# Side-chain replacements in a nanobody against Maribacter chorismate mutase

An arginine projects from a helical face of Maribacter chorismate mutase, amid lysines, a histidine and small nonpolar patches. This largely basic surface is the target of the nanobody examined here. All structures and effects on binding come from computation, not from experiment.

Target sequence: MQTEAVYSSDLTFNLEIWKRELKFHLSELDMFQKKLEEIAGREDNGQSSLDLENFQNRILIERDAIGKLLHRCRAKLGNLHSADHYKNIDGQVQYEKRPLYDDLKHYIKLHYDFKEDIMEFFLKWL

Starting nanobody: QVQLVESGGGLVQAGGSLRLSCAASGSISSLAEMGWYRQAPGKQRELVAAITGDGRTIYADSVKGRFTLSRDNAKNTVYLQMNSLKPEDTAVYYCNVDYAEEYWGQGTQVTVSS

Structure prediction before any mutation:
């Protein structure tokens, strides 16, 4: 474990950006899920039912991953808010920089790959 | 639209207990985090406790062991059991739901007298 002293205001900024990124991806998954449900309701979706199940499972996996990452962000933000920030004192805290960020980067790549795949699938239904 | 209805606040003596509830109306994901923040006069709003739909919890260090958060997914409701209350727990307590979008209640006053 490698921690470094960082300004709490800098850590707060980064955690808020990471949280914002994750919430945007949730909104994209909601849009994709809604469209998948629309397609699943069509009577001519026979050959696509395995693809539909696959994409719906990938959405469930991503939502779980995002939820865990958001929980980690909220936990760290909660710890920072326990410090007395209302006095505008920007102290330093010990923070382990890489684990959460590395997991976030890994997720972002998976989400991008998923978007490419599902958008190709949606083209099939134009 | 999601509306959050808080209840259970009030005045209590130190060492006492209160139970807050927050019911969400409208559609929310079972994976959304629901919880409570509080804001005392002159302080920033701070996390008190949050719980996911699968039961993972976060507690502020200042409330661990005294407060218990639980969630009823069928009712989209969270409960905050507050035991061993201290005057420093005095604040407006806000319900929060956070997933793709974030929603806040209007707040309920908790006052702990010495």
């Amino acid at each position: 474990m490698q921690t470094e002293a960082v300004y709490s205001s800098d850590l707060t900024f980064n955690l808020e950006i990471w949280k914002r990124e994750l919430k945007f991806h949730l909104s994209e998954l909601d849009m994709f899920q809604k469209k998948l449900e629309e397609i699943a309701g069509r009577e001519d979706n026979g050959q696509s039912s395995l693809d539909l199940e696959n994409f719906q499972n990938r959405i469930l996996i991503e939502r779980d991953a995002i939820g865990k990452l958001l929980h980690r962000c909220r936990a760290k933000l909660g710890n920072l808010h326990s410090a007395d920030h209302y006095k505008n004192i920007d102290g330093q805290v010990q923070y382990e920089k890489r684990p959460l960020y590395d997991d976030l980067k890994h997720y972002i790549k998976l989400h991008y790959d998923f978007k490419e795949d599902i958008m190709e699938f949606f083209l099939k239904w134009l | 639209q999601v509306q959050l209805v808080e209840s259970g606040g009030g005045l209590v003596q130190a060492g006492g207990s209160l139970r807050l509830s927050c019911a969400a109306s409208g559609s929310i994901s079972s994976l959304a985090e629901m919880g409570w923040y509080r804001q005392a006069p002159g302080k920033q709003r701070e996390l008190v406790a949050a719980i996911t739909g699968d039961g993972r919890t976060i507690y502020a260090d200042s409330v661990k062991g005294r407060f218990t958060l639980s969630r009823d997914n069928a009712k989209n409701t969270v409960y905050l059991q507050m035991n061993s209350l201290k005057p420093e727990d005095t604040a407006v307590y806000y319900c929060n739901v956070d997933y793709a979008e974030e929603y806040w209640g209007q707040g309920t006053q908790v006052t702990v007298s010495s």

Numbering is sequential along each chain and follows no antibody scheme. In the starting model, the arginine, target R74, forms salt bridges with binder E33 and D98. All replacements are in the binder, and each mutant is compared with the template, the best design up to that point.

## E33D and I58Y

With E33D and I58Y in place, the binder is predicted to underperform the template. In the template, E33 of CDR1 hydrogen-bonds to target H71 and pairs with R74, while I58 of CDR2 lies against target H71, R74 and A75. The mutant cannot be placed reliably, and the loss cannot be assigned to either replacement. Neither is kept.

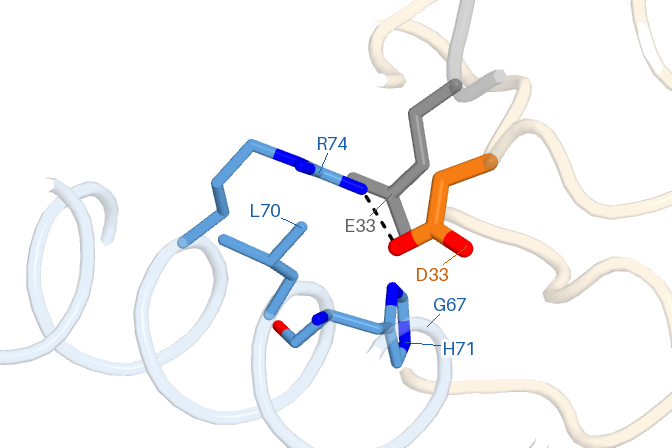
E33D beside target G67, L70, H71 and R74, with the old side chain gray, the new one orange and target residues blue. Here and below, any dashes link polar atoms that lie close in one sampled model; only those that persist from model to model count as bonds in the text.

## L31I and A50L

The predicted consequence of L31I with A50L is a gain in binding. In CDR1, I31 keeps the contact with target R63 and adds L26. In CDR2, L50 rests against target R74, which alanine only grazed. Binder Y99 also gains contact with target D30. Fuller packing may explain the gain, and both replacements enter the template.

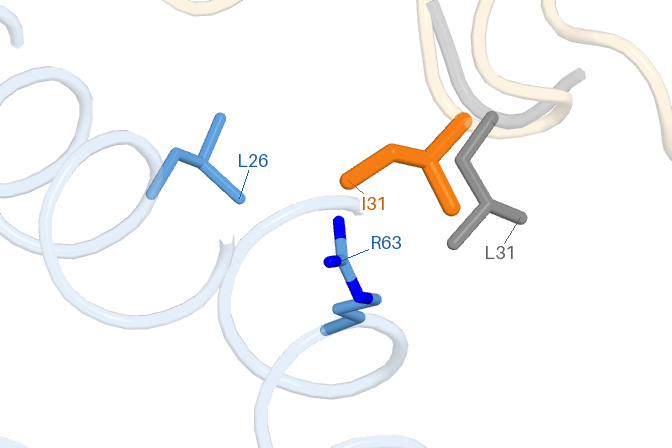
L31I beside target L26 and R63.

## E33D

E33D alone appears to impair modelled binding severely. Glutamate engages target H71 and R74, whereas the aspartate mutant has no dependable binding geometry. The charge is unchanged, so a side chain shorter by one methylene probably lacks the necessary reach. E33 stays.

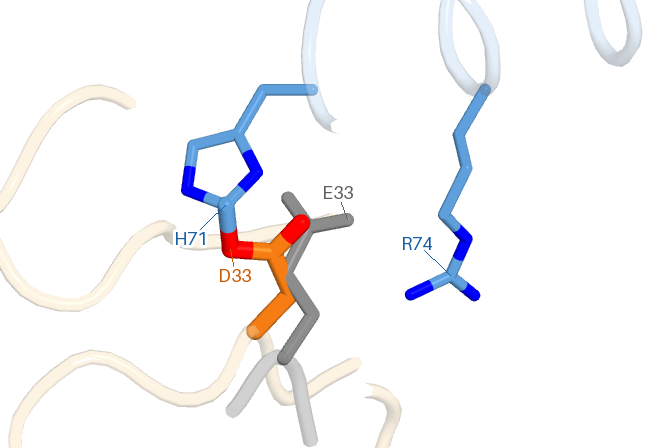
E33D beside target H71 and R74.

## L50Q

Relative to the template, L50Q is predicted to bind less well. Leucine lies against target R74, but the glutamine mutant's placement is uncertain. A polar amide may be a poorer partner for the aliphatic stem of the arginine. L50 is retained.

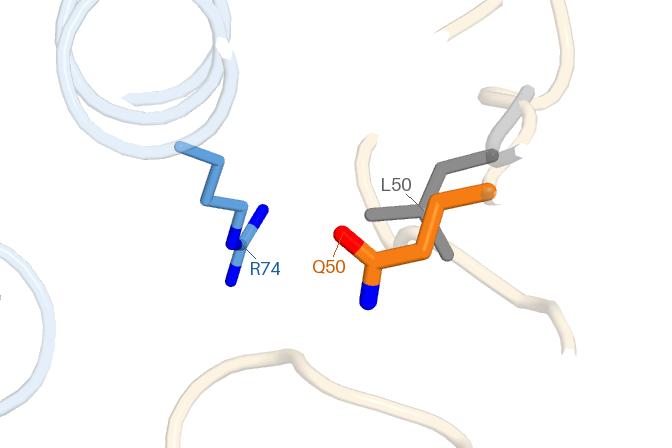
L50Q beside target R74.

## D98Y

With D98Y in CDR3, the binder is expected to fall far short of the template. Aspartate forms salt bridges with target K23 and R74, and no credible complex emerges with tyrosine. A bulky, neutral ring presumably suits this cationic spot poorly, and the replacement is dropped.

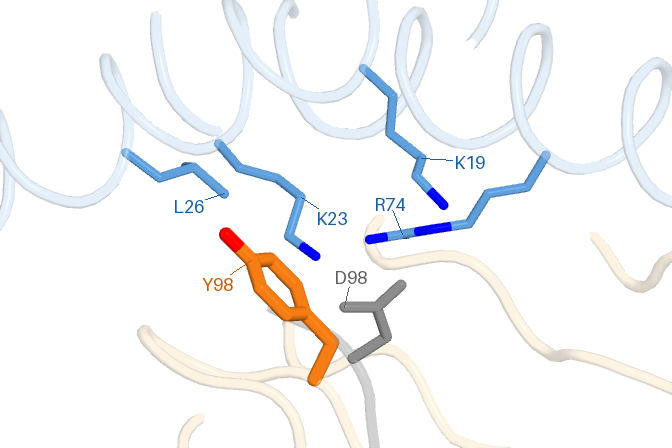
D98Y, superimposed on the template's pose, with target K19, K23, L26 and R74.

## T52S and I58Y

For T52S with I58Y, the computed result is a gain in binding. Neither threonine nor serine at CDR2 position 52 touches the target steadily. Y58 keeps target A75, exchanges H71 and R74 for G78, and hydrogen-bonds to the backbone and side chain of N79. Binder R56 gains a hydrogen bond to the target G67 backbone.

Tyrosine's reach and hydroxyl offer a plausible explanation, although its effect is not isolated. The earlier loss with I58Y may therefore reflect the accompanying E33D. S52 and Y58 are carried forward.

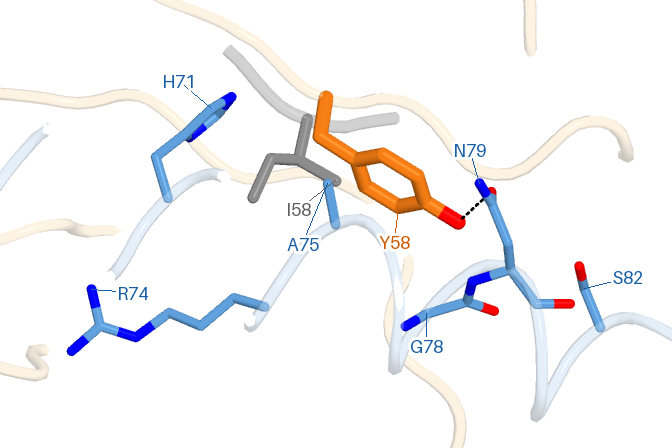
I58Y beside target H71, R74, A75, G78, N79 and S82.

## R56Y and A100R

R56Y with A100R appears to have essentially no effect on predicted binding. In CDR2, Y56 still touches target K68 but lacks the bond to G67. In CDR3, R100 keeps target S27 and adds L26 and a salt bridge with D30. Meanwhile, binder D98 loses a backbone hydrogen bond to target R74, and binder Y99 stops packing against D30. These changes may cancel, and the template stands.

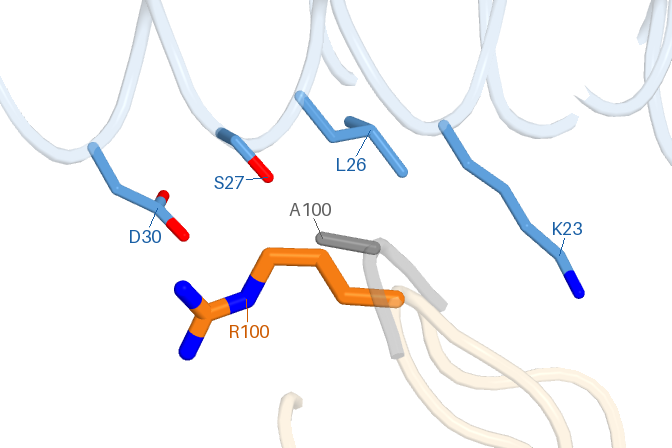
A100R beside target K23, L26, S27 and D30.

## E33N

Against the template, E33N is computed to be far worse. The glutamate's bonds to target H71 and R74 give way to a complex too uncertain to interpret. Asparagine is both shorter and neutral, so it probably sacrifices reach as well as the salt bridge. It is not adopted.

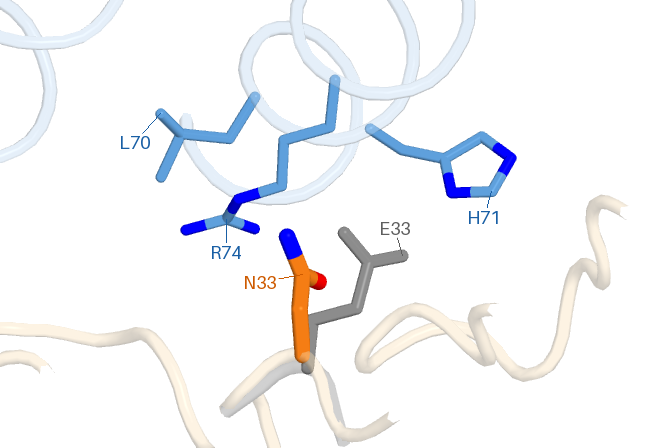
E33N, superimposed on the template's pose, with target L70, H71 and R74.

## Y99D

Carrying Y99D, the binder is predicted to underperform the template. This CDR3 tyrosine lies against target L26 and D30 and hydrogen-bonds to D30 and R63. Aspartate makes only a backbone hydrogen bond with target K23, and the binder shifts, with its I31 picking up target L26. Loss of the ring, perhaps with repulsion from target D30, is the likely cause. Y99 stays.

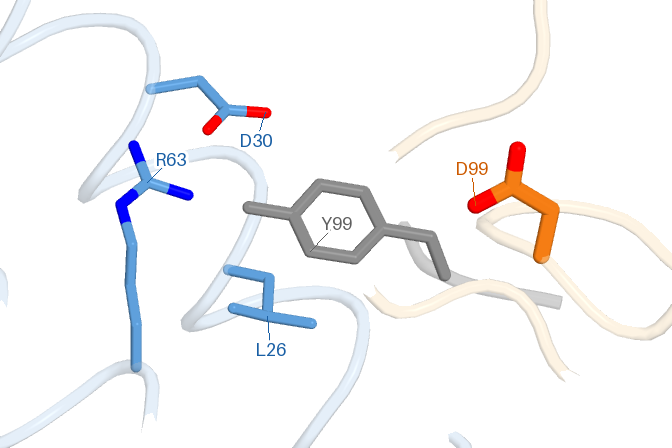
Y99D beside target L26, D30 and R63.

## E33N and Y58N

The modelled consequence of E33N with Y58N is a large loss of binding. The mutant lacks both the carboxylate facing target H71 and R74 and the phenol facing A75, G78 and N79, and it has no well-defined orientation. E33N alone already gives a large loss, so little can be inferred about Y58N. Both are discarded.

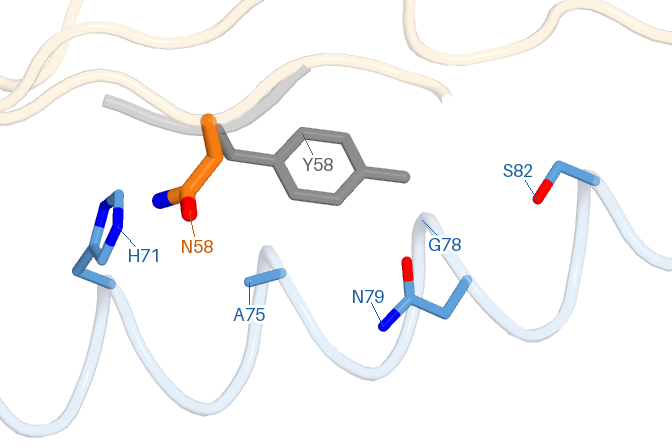
Y58N, superimposed on the template's pose, with target H71, A75, G78, N79 and S82.

## I31L and Y58L

I31L with Y58L appears to weaken computed binding. Either residue at position 31 touches target R63, but L58 keeps only target A75, losing G78 and the hydrogen bonds to N79. Binder R56, D98 and Y99 also lose contacts. Leucine's shorter reach and lack of a hydroxyl may be responsible, although I31L could contribute. The template is unchanged.

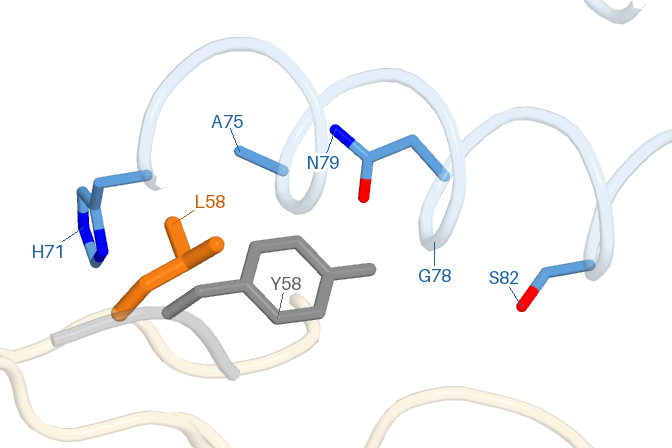
Y58L beside target H71, A75, G78, N79 and S82.

## Y99W

Compared with the template, Y99W is predicted to be about equivalent. Tryptophan keeps target L26 and trades the hydrogen bonds to D30 and R63 for packing against G67 and L70. Binder E33 loses its packing against target R74, and binder R56 its bond to G67. The broader ring may offset these losses, but tyrosine is retained.

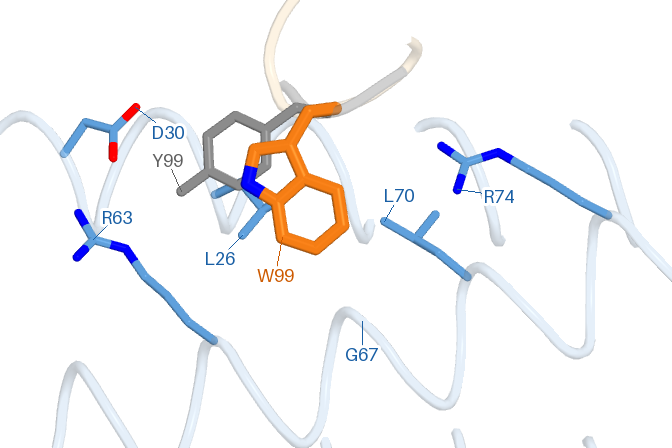
Y99W beside target L26, D30, R63, G67, L70 and R74.

## E33Q and A100Q

With E33Q and A100Q in place, the binder is expected to perform far below the template. There, E33 engages target H71 and R74, and A100 touches target S27; the mutant's contacts cannot be assigned with confidence. Glutamine has the length of glutamate without its charge, which suggests that charge matters at position 33, although A100Q is not tested separately. Neither is kept.

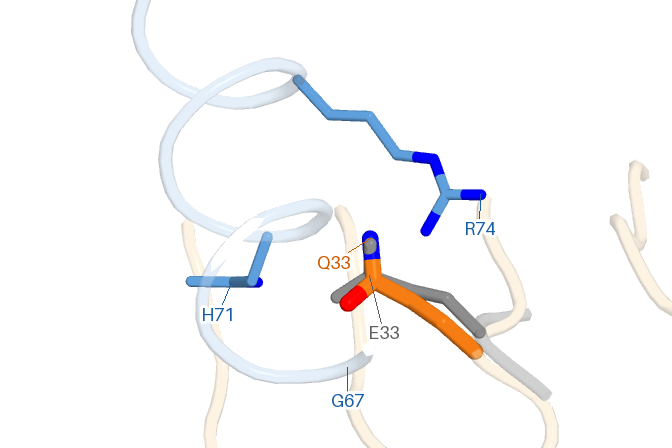
E33Q, superimposed on the template's pose, with target G67, H71 and R74.

## R56S

For R56S, the predicted effect on complex formation is a gain. Arginine bonds to the target G67 backbone and lies against K68, whereas serine only brushes H71. Binder S52 now meets target H71, and binder D98 loses its backbone bond to R74. The contacts alone do not explain the gain, but removing a long cation beside target K68 may relieve repulsion or crowding. S56 joins the template.

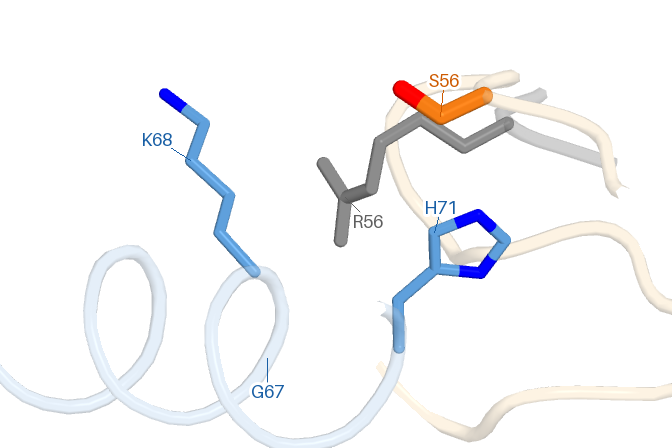
R56S beside target G67, K68 and H71.

## D54E and Y99K

D54E with Y99K appears to impair predicted binding greatly. CDR2 position 54 remains acidic and close to the like-charged target D64. K99 merely skims target K23, L26, D30 and R74, without the packing and hydrogen bonds of tyrosine, and binder S52 loses target H71. The missing ring is a plausible cause, though D54E may share in the loss. Both are dropped.

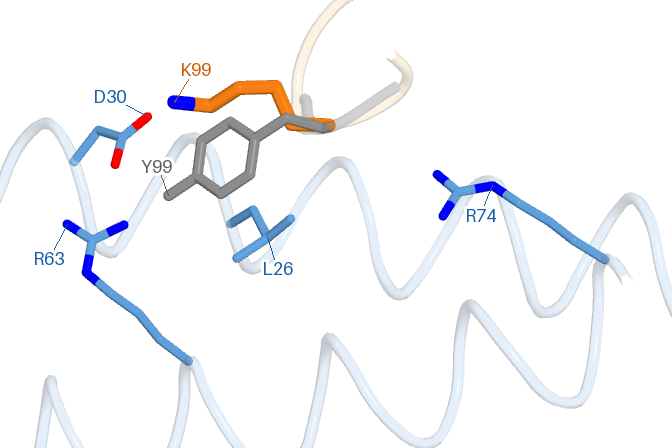
Y99K beside target L26, D30, R63 and R74.

## D98E

Set against the template, D98E is computed to bind better. Glutamate keeps the salt bridge to target K23 and lies along K23 and R74, although it no longer forms a salt bridge with R74. Binder E33 loses its packing against that arginine, but framework Y37 and CDR3 N96 gain hydrogen bonds to it, and binder I31 reaches target L26. The longer acid may let its neighbours settle more favorably. E98 is carried forward.

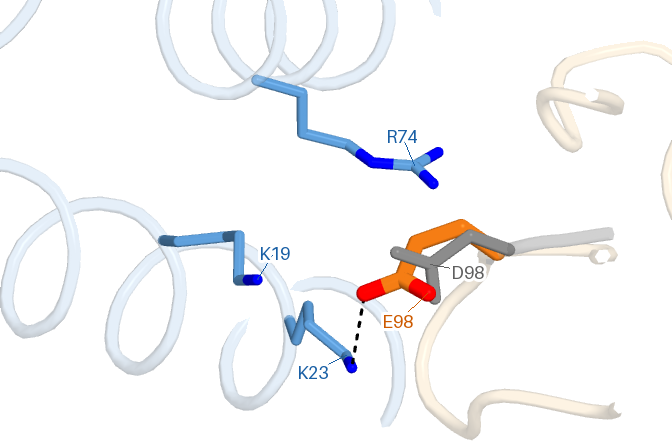
D98E beside target K19, K23 and R74.

## T57N and Y58K

With T57N and Y58K in CDR2, the binder is predicted to underperform the template by a wide margin. T57 scarcely meets target H71, whereas Y58 rests on target A75 and N79 and hydrogen-bonds to the latter. No trustworthy arrangement is found for the mutant. Exchanging a ring for a cation on this basic surface is probably costly, but the replacements are not separated. Neither is adopted.

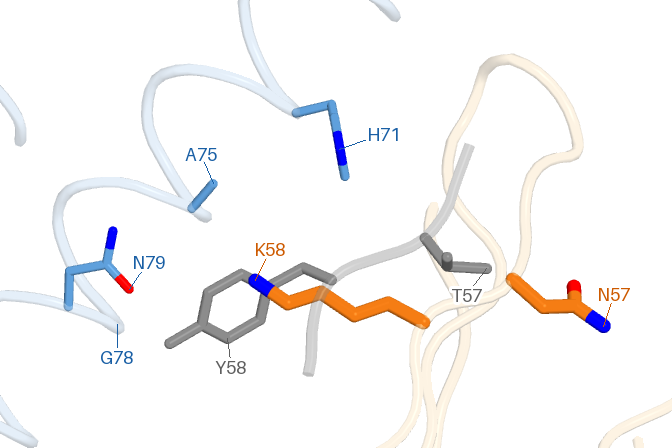
Y58K and T57N beside target H71, A75, G78 and N79.

## Y99V

The computed consequence of Y99V is a loss of binding. Valine only grazes target K23 and L26 and cannot reproduce tyrosine's hydrogen bonds to D30 and R63. Binder E98 gains salt bridges with target K19 and R74, and binder Q44 meets target H81, but these apparently do not make up for the ring. Y99 remains.

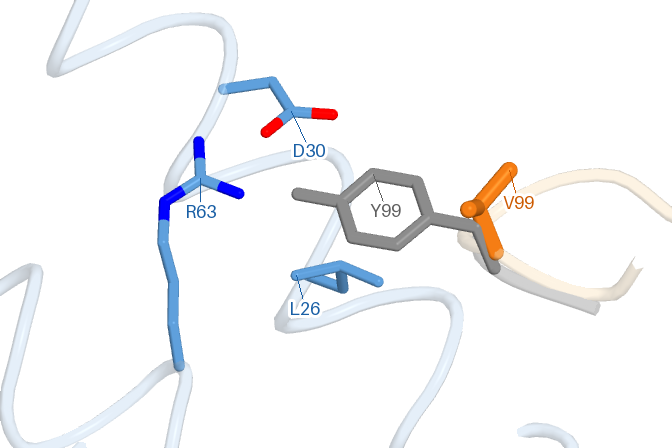
Y99V beside target L26, D30 and R63.

## The combined replacements

The best design carries L31I, A50L, T52S, R56S, I58Y and D98E. It is predicted to bind far better than the starting nanobody, and its interface is modelled with confidence.

Final nanobody: QVQLVESGGGLVQAGGSLRLSCAASGSISSIAEMGWYRQAPGKQRELVALISGDGSTYYADSVKGRFTLSRDNAKNTVYLQMNSLKPEDTAVYYCNVEYAEEYWGQGTQVTVSS

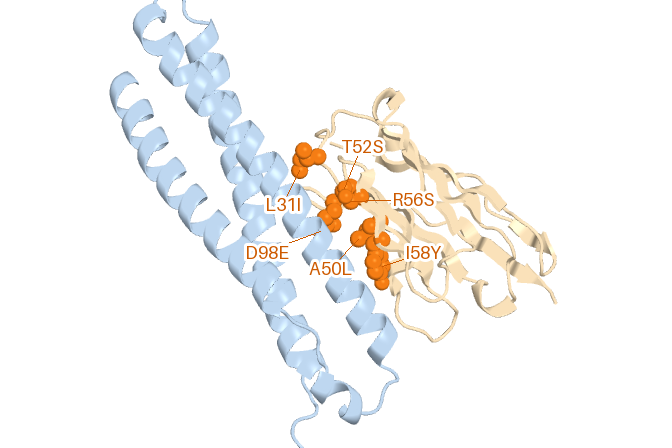
The whole final complex, with the target pale blue, the binder pale orange and side chains that differ from the start as orange spheres.

The predictions favor a binder that surrounds target R74 and meets the basic surface with long acidic side chains. Glutamate is preferred at binder position 33, where it engages target H71 and R74, and at position 98, where it pairs with target K23. Binder Y37 and N96 hydrogen-bond to the arginine, and nonpolar L50 lies against it.

Aromatic residues are favored on either side of this center. Tyrosine at position 58 covers target A75 and N79, while tyrosine or tryptophan at position 99 covers target L26. A small serine suits position 56, near target H71. Binder I31 and S52 also touch the target, although each was introduced together with another replacement.

The predictions argue against shortening or neutralizing E33, placing glutamine at position 50 or tyrosine at position 98, and giving up the ring at position 99. They also disfavor losing the ring at position 58, though that evidence comes only from paired replacements.